# Mutational analysis of a minibinder against SUMO

The target was small ubiquitin-related modifier (SUMO), which cells attach to other proteins to regulate them. Its binding site lay between a β-strand and a neighboring helix, where hydrophobic side chains were bordered by charged ones.

Target sequence: MADEKPKEGVKTENNDHINLKVAGQEGSVVQFKIKSHTPLSKLLKAYCERQGMSMKQIRFQFDGQPINETDTPAQLEMEAEDTIGVFQQQTGGVY

Starting minibinder, 90 residues: SMREEMFRRKAYRALENLGVVIDVDEIDLVDKIIDIIVREYMKYVDRYGKRRALEIAYRRVKEYLEKLEDKEIREKYLKIAKALYKRLLQ

In silico complex, binder last:
């Protein structure tokens, strides 16, 4: 019962962290844990580095909208287990 | 080198395939672990072969992690490093 009292410290539920997935077109999924107020660009840059990709070769979307460099999970109202989509830049495609 | 970068990509993919959730605030530590693995593997693989080179790389990672003062981080990444090593042996 005493453990219930620190409830308004309920930040402890996430400590501002949420788990997000980044889904590549090849079906791979990479999971990240990120604080809600950390710019998503930090996560996306880490994803690109690990995949051997350039940020200029691909774009990221959430809810069908491009993710901007300064967007945070809080600003986009992301929730745990939400998925970021990875897509090729149109100019990098075969046309 | 091309061989080094190909192995680096393999190591990161092995980490992904373990289903490890990567804390964005710990990315530098993850990258350091991978750097150690890649450097040690490349240093020894031509002389001793894949299995021995991976054993050496794993030991170097453990030595690095055991010096970390944050117990929770140290224990977390010792488990991840062991799983990653086993995955790379496959």

In the starting model, binder loop residues 21 to 25 ran alongside target Q31 to K35, while the binder's first two helices approached the target helix around A46 to Q51. All structures and outcomes here were computed, with no affinity measured. Each variant was built on the current lead, the best design up to that point.

## Variant 1: D to L at position 31

Binder D31, in helix 2, formed a salt bridge with target R50 but lay near the like charge of target E49. With leucine here, the predicted hold on the target was tighter, and this variant became the current lead.

L31 rested against E49, suggesting that relief of repulsion and a nonpolar contact outweighed the lost salt bridge. Some contacts elsewhere also disappeared, including a salt bridge from binder D23 to target K33.

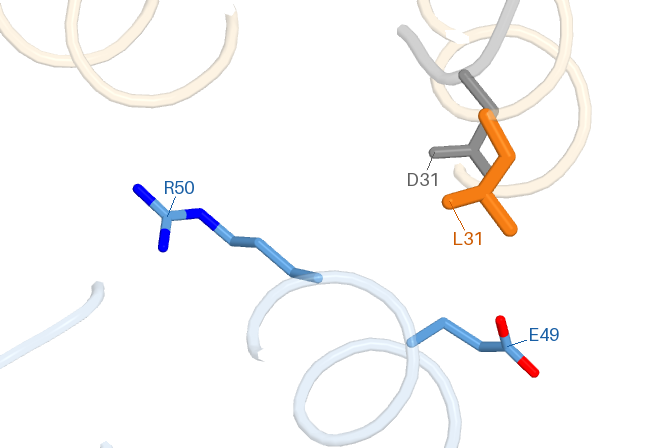
D to L at position 31, with the old side chain in gray, the new one in orange, and target E49 and R50 in blue. These views use one predicted model apiece and draw its polar contacts as dashes; only those that persist from model to model count as bonds in the text.

## Variant 2: E to I at position 5, D to V at position 23

Binder E5, in helix 1, had no stable target contact, while loop residue D23 hydrogen-bonded to target H17. After both mutations, the binder was predicted to hold on more loosely than the current lead.

I5 also stayed out of contact, and V23 lay against target H17 and K33. Binder D25 exchanged its salt bridge with target K42 for a hydrogen bond to T38. That exchange may have been costly, but neither mutation was tested alone.

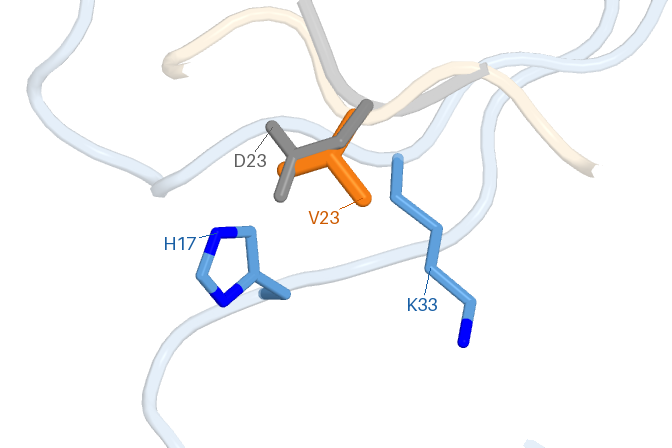
D to V at position 23, beside target H17 and K33.

## Variant 3: V to E at position 24

Binder loop residue V24 nestled among target F32, I34, K42 and L43, and its backbone hydrogen-bonded to that of K33. The glutamate variant's predicted affinity sank far below that of the current lead.

No reliable bound structure emerged. Burying a carboxylate in this largely hydrophobic pocket would probably strip away its water without adequate compensation.

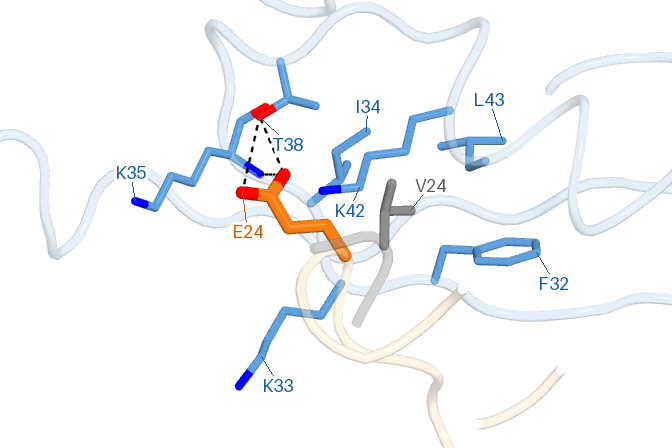
V to E at position 24, among target F32, I34, K42 and L43.

## Variant 4: D to V at position 23, D to E at position 25

In the binder loop, D23 hydrogen-bonded to target H17, and D25 paired with target K42. The double mutant far outperformed the current lead in the predictions and replaced it.

V23 contacted target H17 and K33. E25 hydrogen-bonded to target H17, T38 and the K35 backbone, while lying against I34, K35 and T38. In binder helix 1, R8 gained a salt bridge to target E49, and R9 bonded to the backbone of target E49 and R50. Glutamate's extra methylene plausibly brought new partners within reach, although the gain belonged to the pair of mutations.

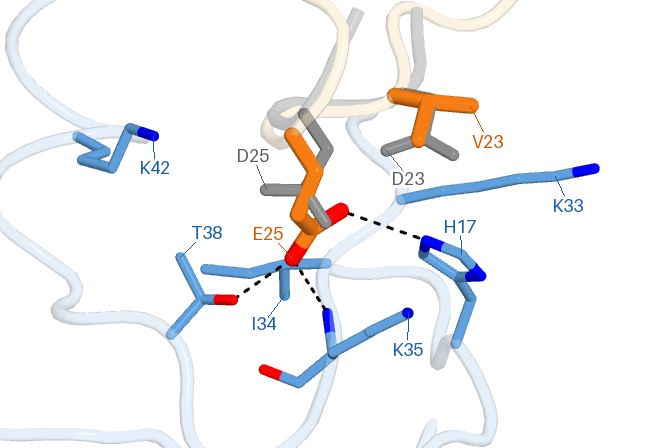
D to V at position 23 and D to E at position 25, with target H17, K33, K35 and T38.

## Variant 5: V to T at position 21

Binder V21, in the loop, lay across target Q31, F32 and K33. With threonine, the modelled hold loosened relative to the current lead.

T21 touched the same residues, but binder R8 lost its salt bridge to target E49. Threonine resembles valine in shape, so its hydroxyl may have suited this surface less well than a methyl group.

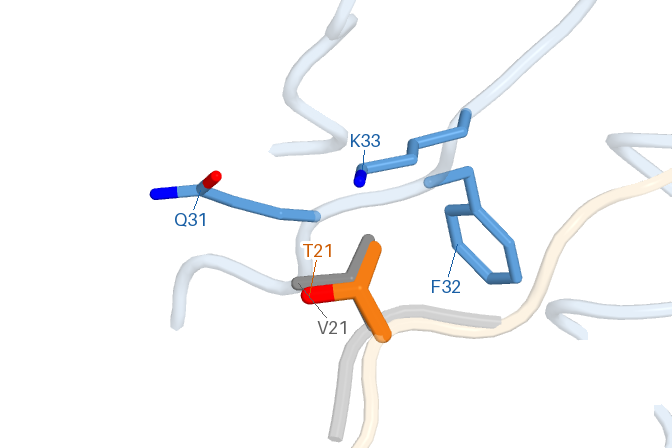
V to T at position 21, against target Q31, F32 and K33.

## Variant 6: L to N at position 31

Binder L31 leaned on target E49. For the asparagine variant, predicted binding deteriorated sharply from that of the current lead.

N31 hydrogen-bonded to E49, but binder R8 and Y12 lost their polar bonds to that residue, and binder E16 lost its salt bridge to target R50. A polar side chain here may have competed with helix 1 for E49.

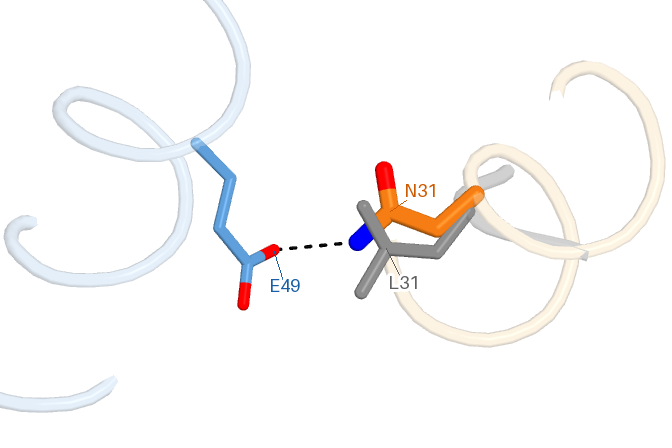
L to N at position 31, beside target E49.

## Variant 7: V to E at position 24, E to D at position 25

Binder V24 filled the hydrophobic pocket, and E25 bonded to target H17, T38 and the K35 backbone. The computed effect of mutating both was a much looser hold than the current lead's.

The binder could not be placed with confidence. Glutamate at position 24 had done the same alone, so the cost of shortening residue 25 remained unclear.

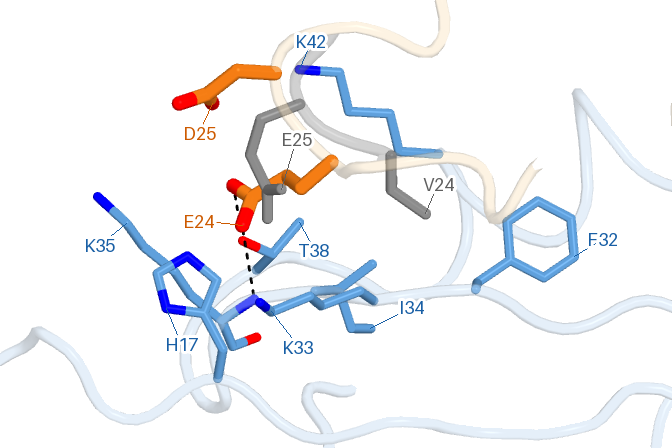
V to E at position 24 and E to D at position 25, near target H17, F32, I34 and T38.

## Variant 8: E to Q at position 16, E to Y at position 25

Binder E16, in helix 1, formed a salt bridge with target R50, while E25 linked target H17, K35 and T38. After these mutations, the binder was expected to hold on far more loosely than the current lead.

The model gave no dependable binding geometry. Both mutations removed negative charge facing a basic surface, and tyrosine added bulk; either effect could have contributed.

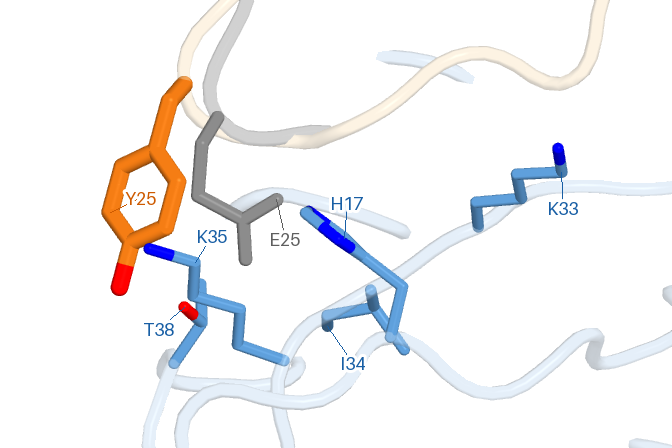
E to Y at position 25, superimposed on the earlier design's pose, near target H17, K35 and T38.

## Variant 9: E to I at position 25, L to V at position 31

Binder E25 supplied hydrogen bonds around target T38, and L31 touched target E49. This variant's computed affinity fell well below the current lead's.

V31 still reached E49, but I25 made no lasting contact and the binder shifted. Binder R8 and R9 lost their bonds to the target helix, and binder D28 approached the like charge of E49. Isoleucine's nonpolar side chain plausibly left the loop unanchored, though valine may have shared the cost.

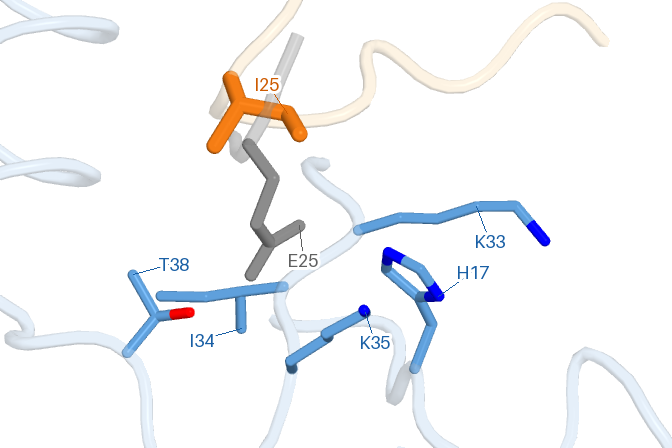
E to I at position 25, with target H17, K35 and T38.

## Variant 10: E to L at position 5, V to M at position 24

Binder E5 only grazed target G52, whereas V24 sat against target F32, I34, K42 and L43. In the predictions, the variant greatly underperformed the current lead.

Its placement on the target was uncertain. Methionine is hydrophobic but may have been too long for the pocket; an effect from position 5 could not be excluded.

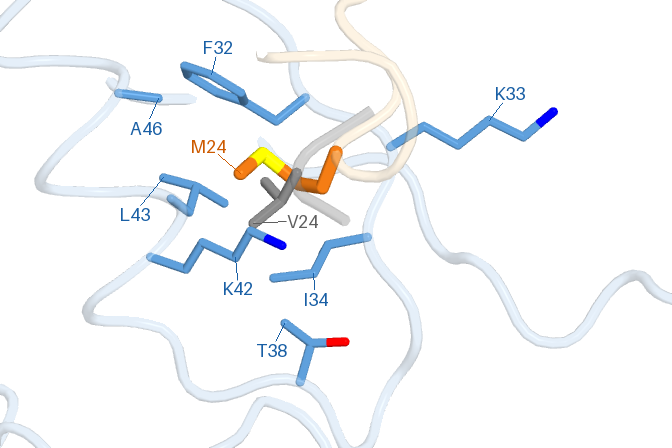
V to M at position 24, among target F32, I34, K42 and L43.

## Variant 11: E to D at position 25, L to T at position 31

Binder E25 reached target H17, K35 and T38, and L31 met target E49. With both side chains shortened, the predicted hold loosened greatly compared with the current lead.

D25 formed a salt bridge with K35 but lacked glutamate's hydrogen bonds, and T31 made no persistent contact. The salt bridges from binder R8 and E16 also vanished. Insufficient reach at either position could explain the result.

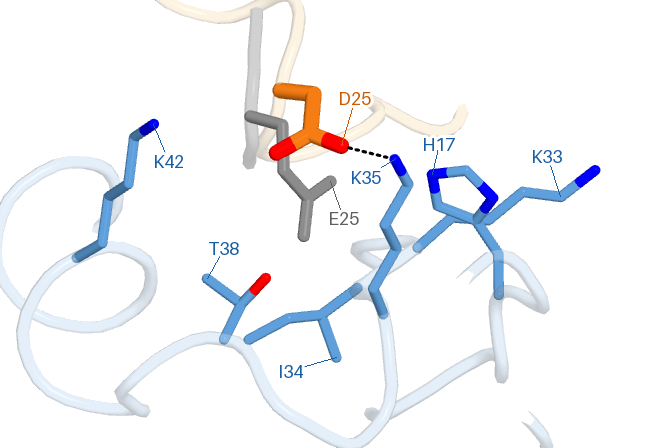
E to D at position 25, with target H17, K35, T38 and K42.

## Variant 12: E to D at position 5, E to N at position 16

In binder helix 1, E5 brushed target G52 and E16 paired with target R50. For this variant, modelled binding deteriorated relative to the current lead.

D5 had no regular partner, and N16 offered R50 a hydrogen bond in place of the salt bridge. Binder R8 and R9 also lost bonds to the target helix, suggesting that the charge pair had helped seat helix 1, although the mutations were not separated.

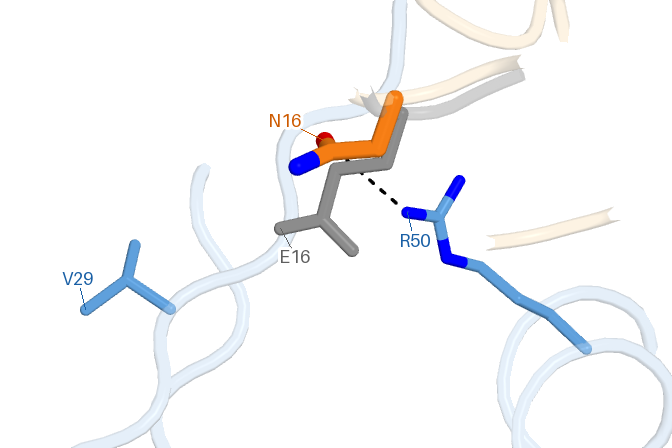
E to N at position 16, with target V29 and R50.

## Variant 13: V to W at position 24

Binder V24 occupied the pocket between target F32, I34, K42 and L43. Tryptophan made the predicted hold far looser than the current lead's.

No convincing complex was obtained. Together with the glutamate and methionine variants, this suggested a pocket restrictive in size as well as polarity.

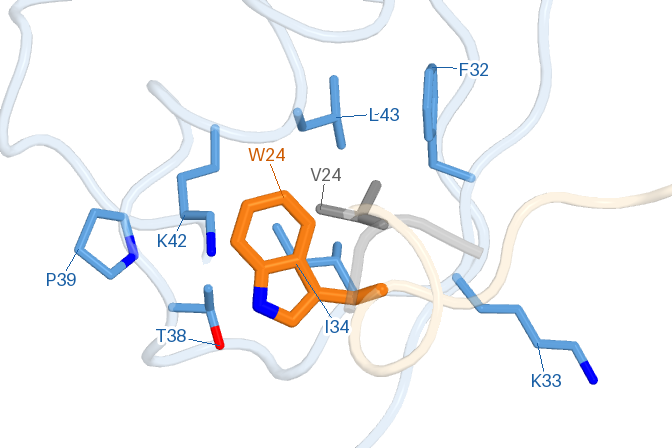
V to W at position 24, among target F32, I34, K42 and L43.

## Variant 14: E to L at positions 16 and 25

Binder E16 engaged target R50, and E25 engaged target H17, K35 and T38. After both became leucine, the binder was predicted to hold on much more loosely than the current lead.

The bound arrangement was unresolved. Leucine side chains form neither salt bridges nor hydrogen bonds, which probably mattered at one or both sites.

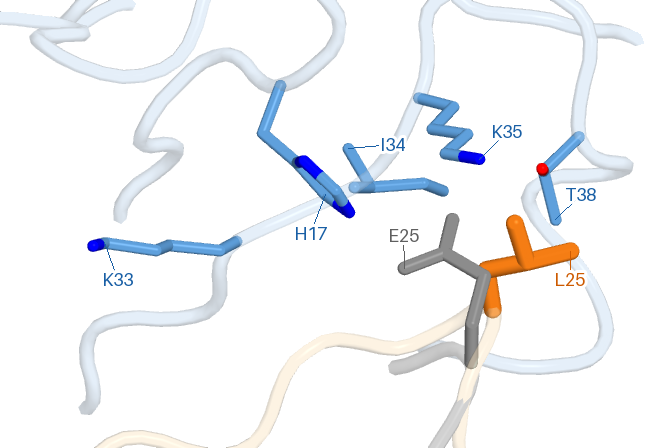
E to L at position 25, near target H17, K35 and T38.

## Variant 15: E to Y at position 25

Binder E25 lay along target I34 and bonded to H17, T38 and the K35 backbone. With tyrosine as the only mutation, expected affinity dropped far below the current lead's.

Again there was no trustworthy pose, so this mutation was sufficient to reproduce the outcome of variant 8. A rigid aromatic ring probably could not match glutamate's hydrogen-bond geometry.

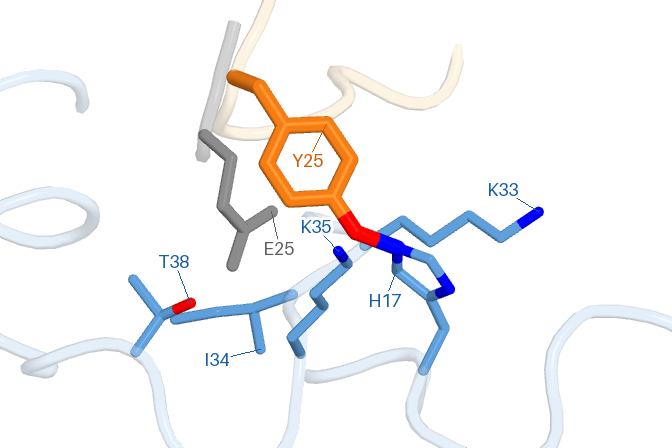
E to Y at position 25, beside target H17, I34, K35 and T38.

## Variant 16: K to R at position 50

Binder K50, in helix 3, had no sustained contact with the target. The arginine variant was predicted to perform about like the current lead, which was retained.

The new side chain also stayed clear of the target, although binder I27 gained a contact with target K42. Conserving charge away from the interface presumably disturbed little.

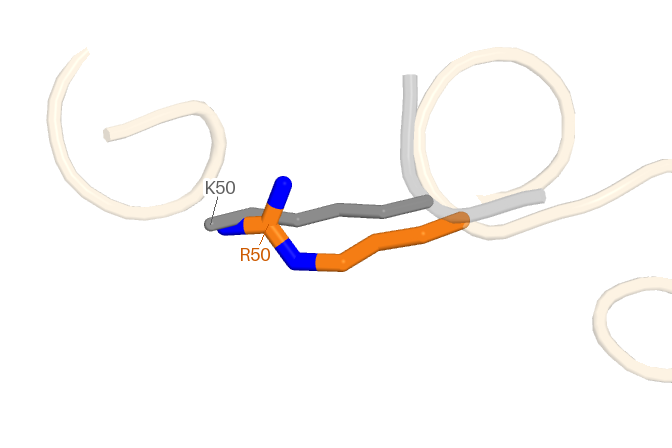
K to R at binder position 50, with no target residue near enough to draw.

## Variant 17: I to W at position 22, E to Q at position 25

Binder loop residue I22 touched target F32 and paired with the K33 backbone, while E25 bonded to target H17, K35 and T38. With both mutations, the computed hold loosened greatly relative to the current lead.

W22 kept isoleucine's contacts and added target A46 and R50, but Q25 merely rested against K35. The lost hydrogen bonds may have outweighed the added packing, or tryptophan itself may have fitted poorly.

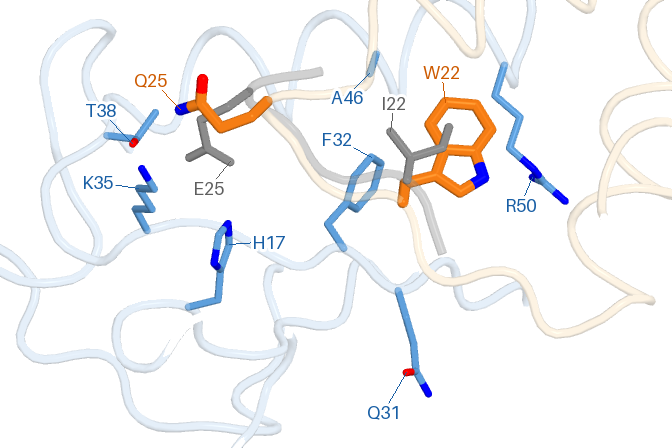
I to W at position 22 and E to Q at position 25, with target H17, F32, K35, A46 and R50.

## The final design

Variant 4 was the best overall, with far better predicted binding than the starting design. It carried D to V at position 23, D to E at position 25 and D to L at position 31.

Final sequence: SMREEMFRRKAYRALENLGVVIVVEEIDLVLKIIDIIVREYMKYVDRYGKRRALEIAYRRVKEYLEKLEDKEIREKYLKIAKALYKRLLQ

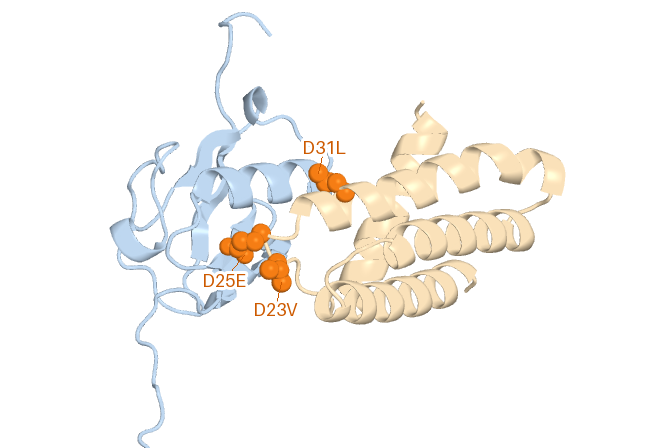
The final complex, with the target in pale blue, the binder in pale orange and the mutated side chains as orange spheres.

## What this target wants from a binder

The predictions favored a hydrophobic binder segment, V21, I22, V23 and V24, laid along the target strand with backbone bonds to K33. Position 24 called for a compact nonpolar side chain; every variant with charge or extra bulk there fared far worse. At position 25, glutamate alone among the residues tried linked target H17, T38 and the K35 backbone, although most alternatives came with a second mutation.

Against the target helix, the models preferred leucine at binder position 31 to aspartate or asparagine. The best design also paired binder E16 with target R50, and binder R8, R9 and Y12 with the surface around target E49. The predictions argued against adding polarity at position 21, crowding the pocket at position 24, or giving up either glutamate at positions 16 and 25.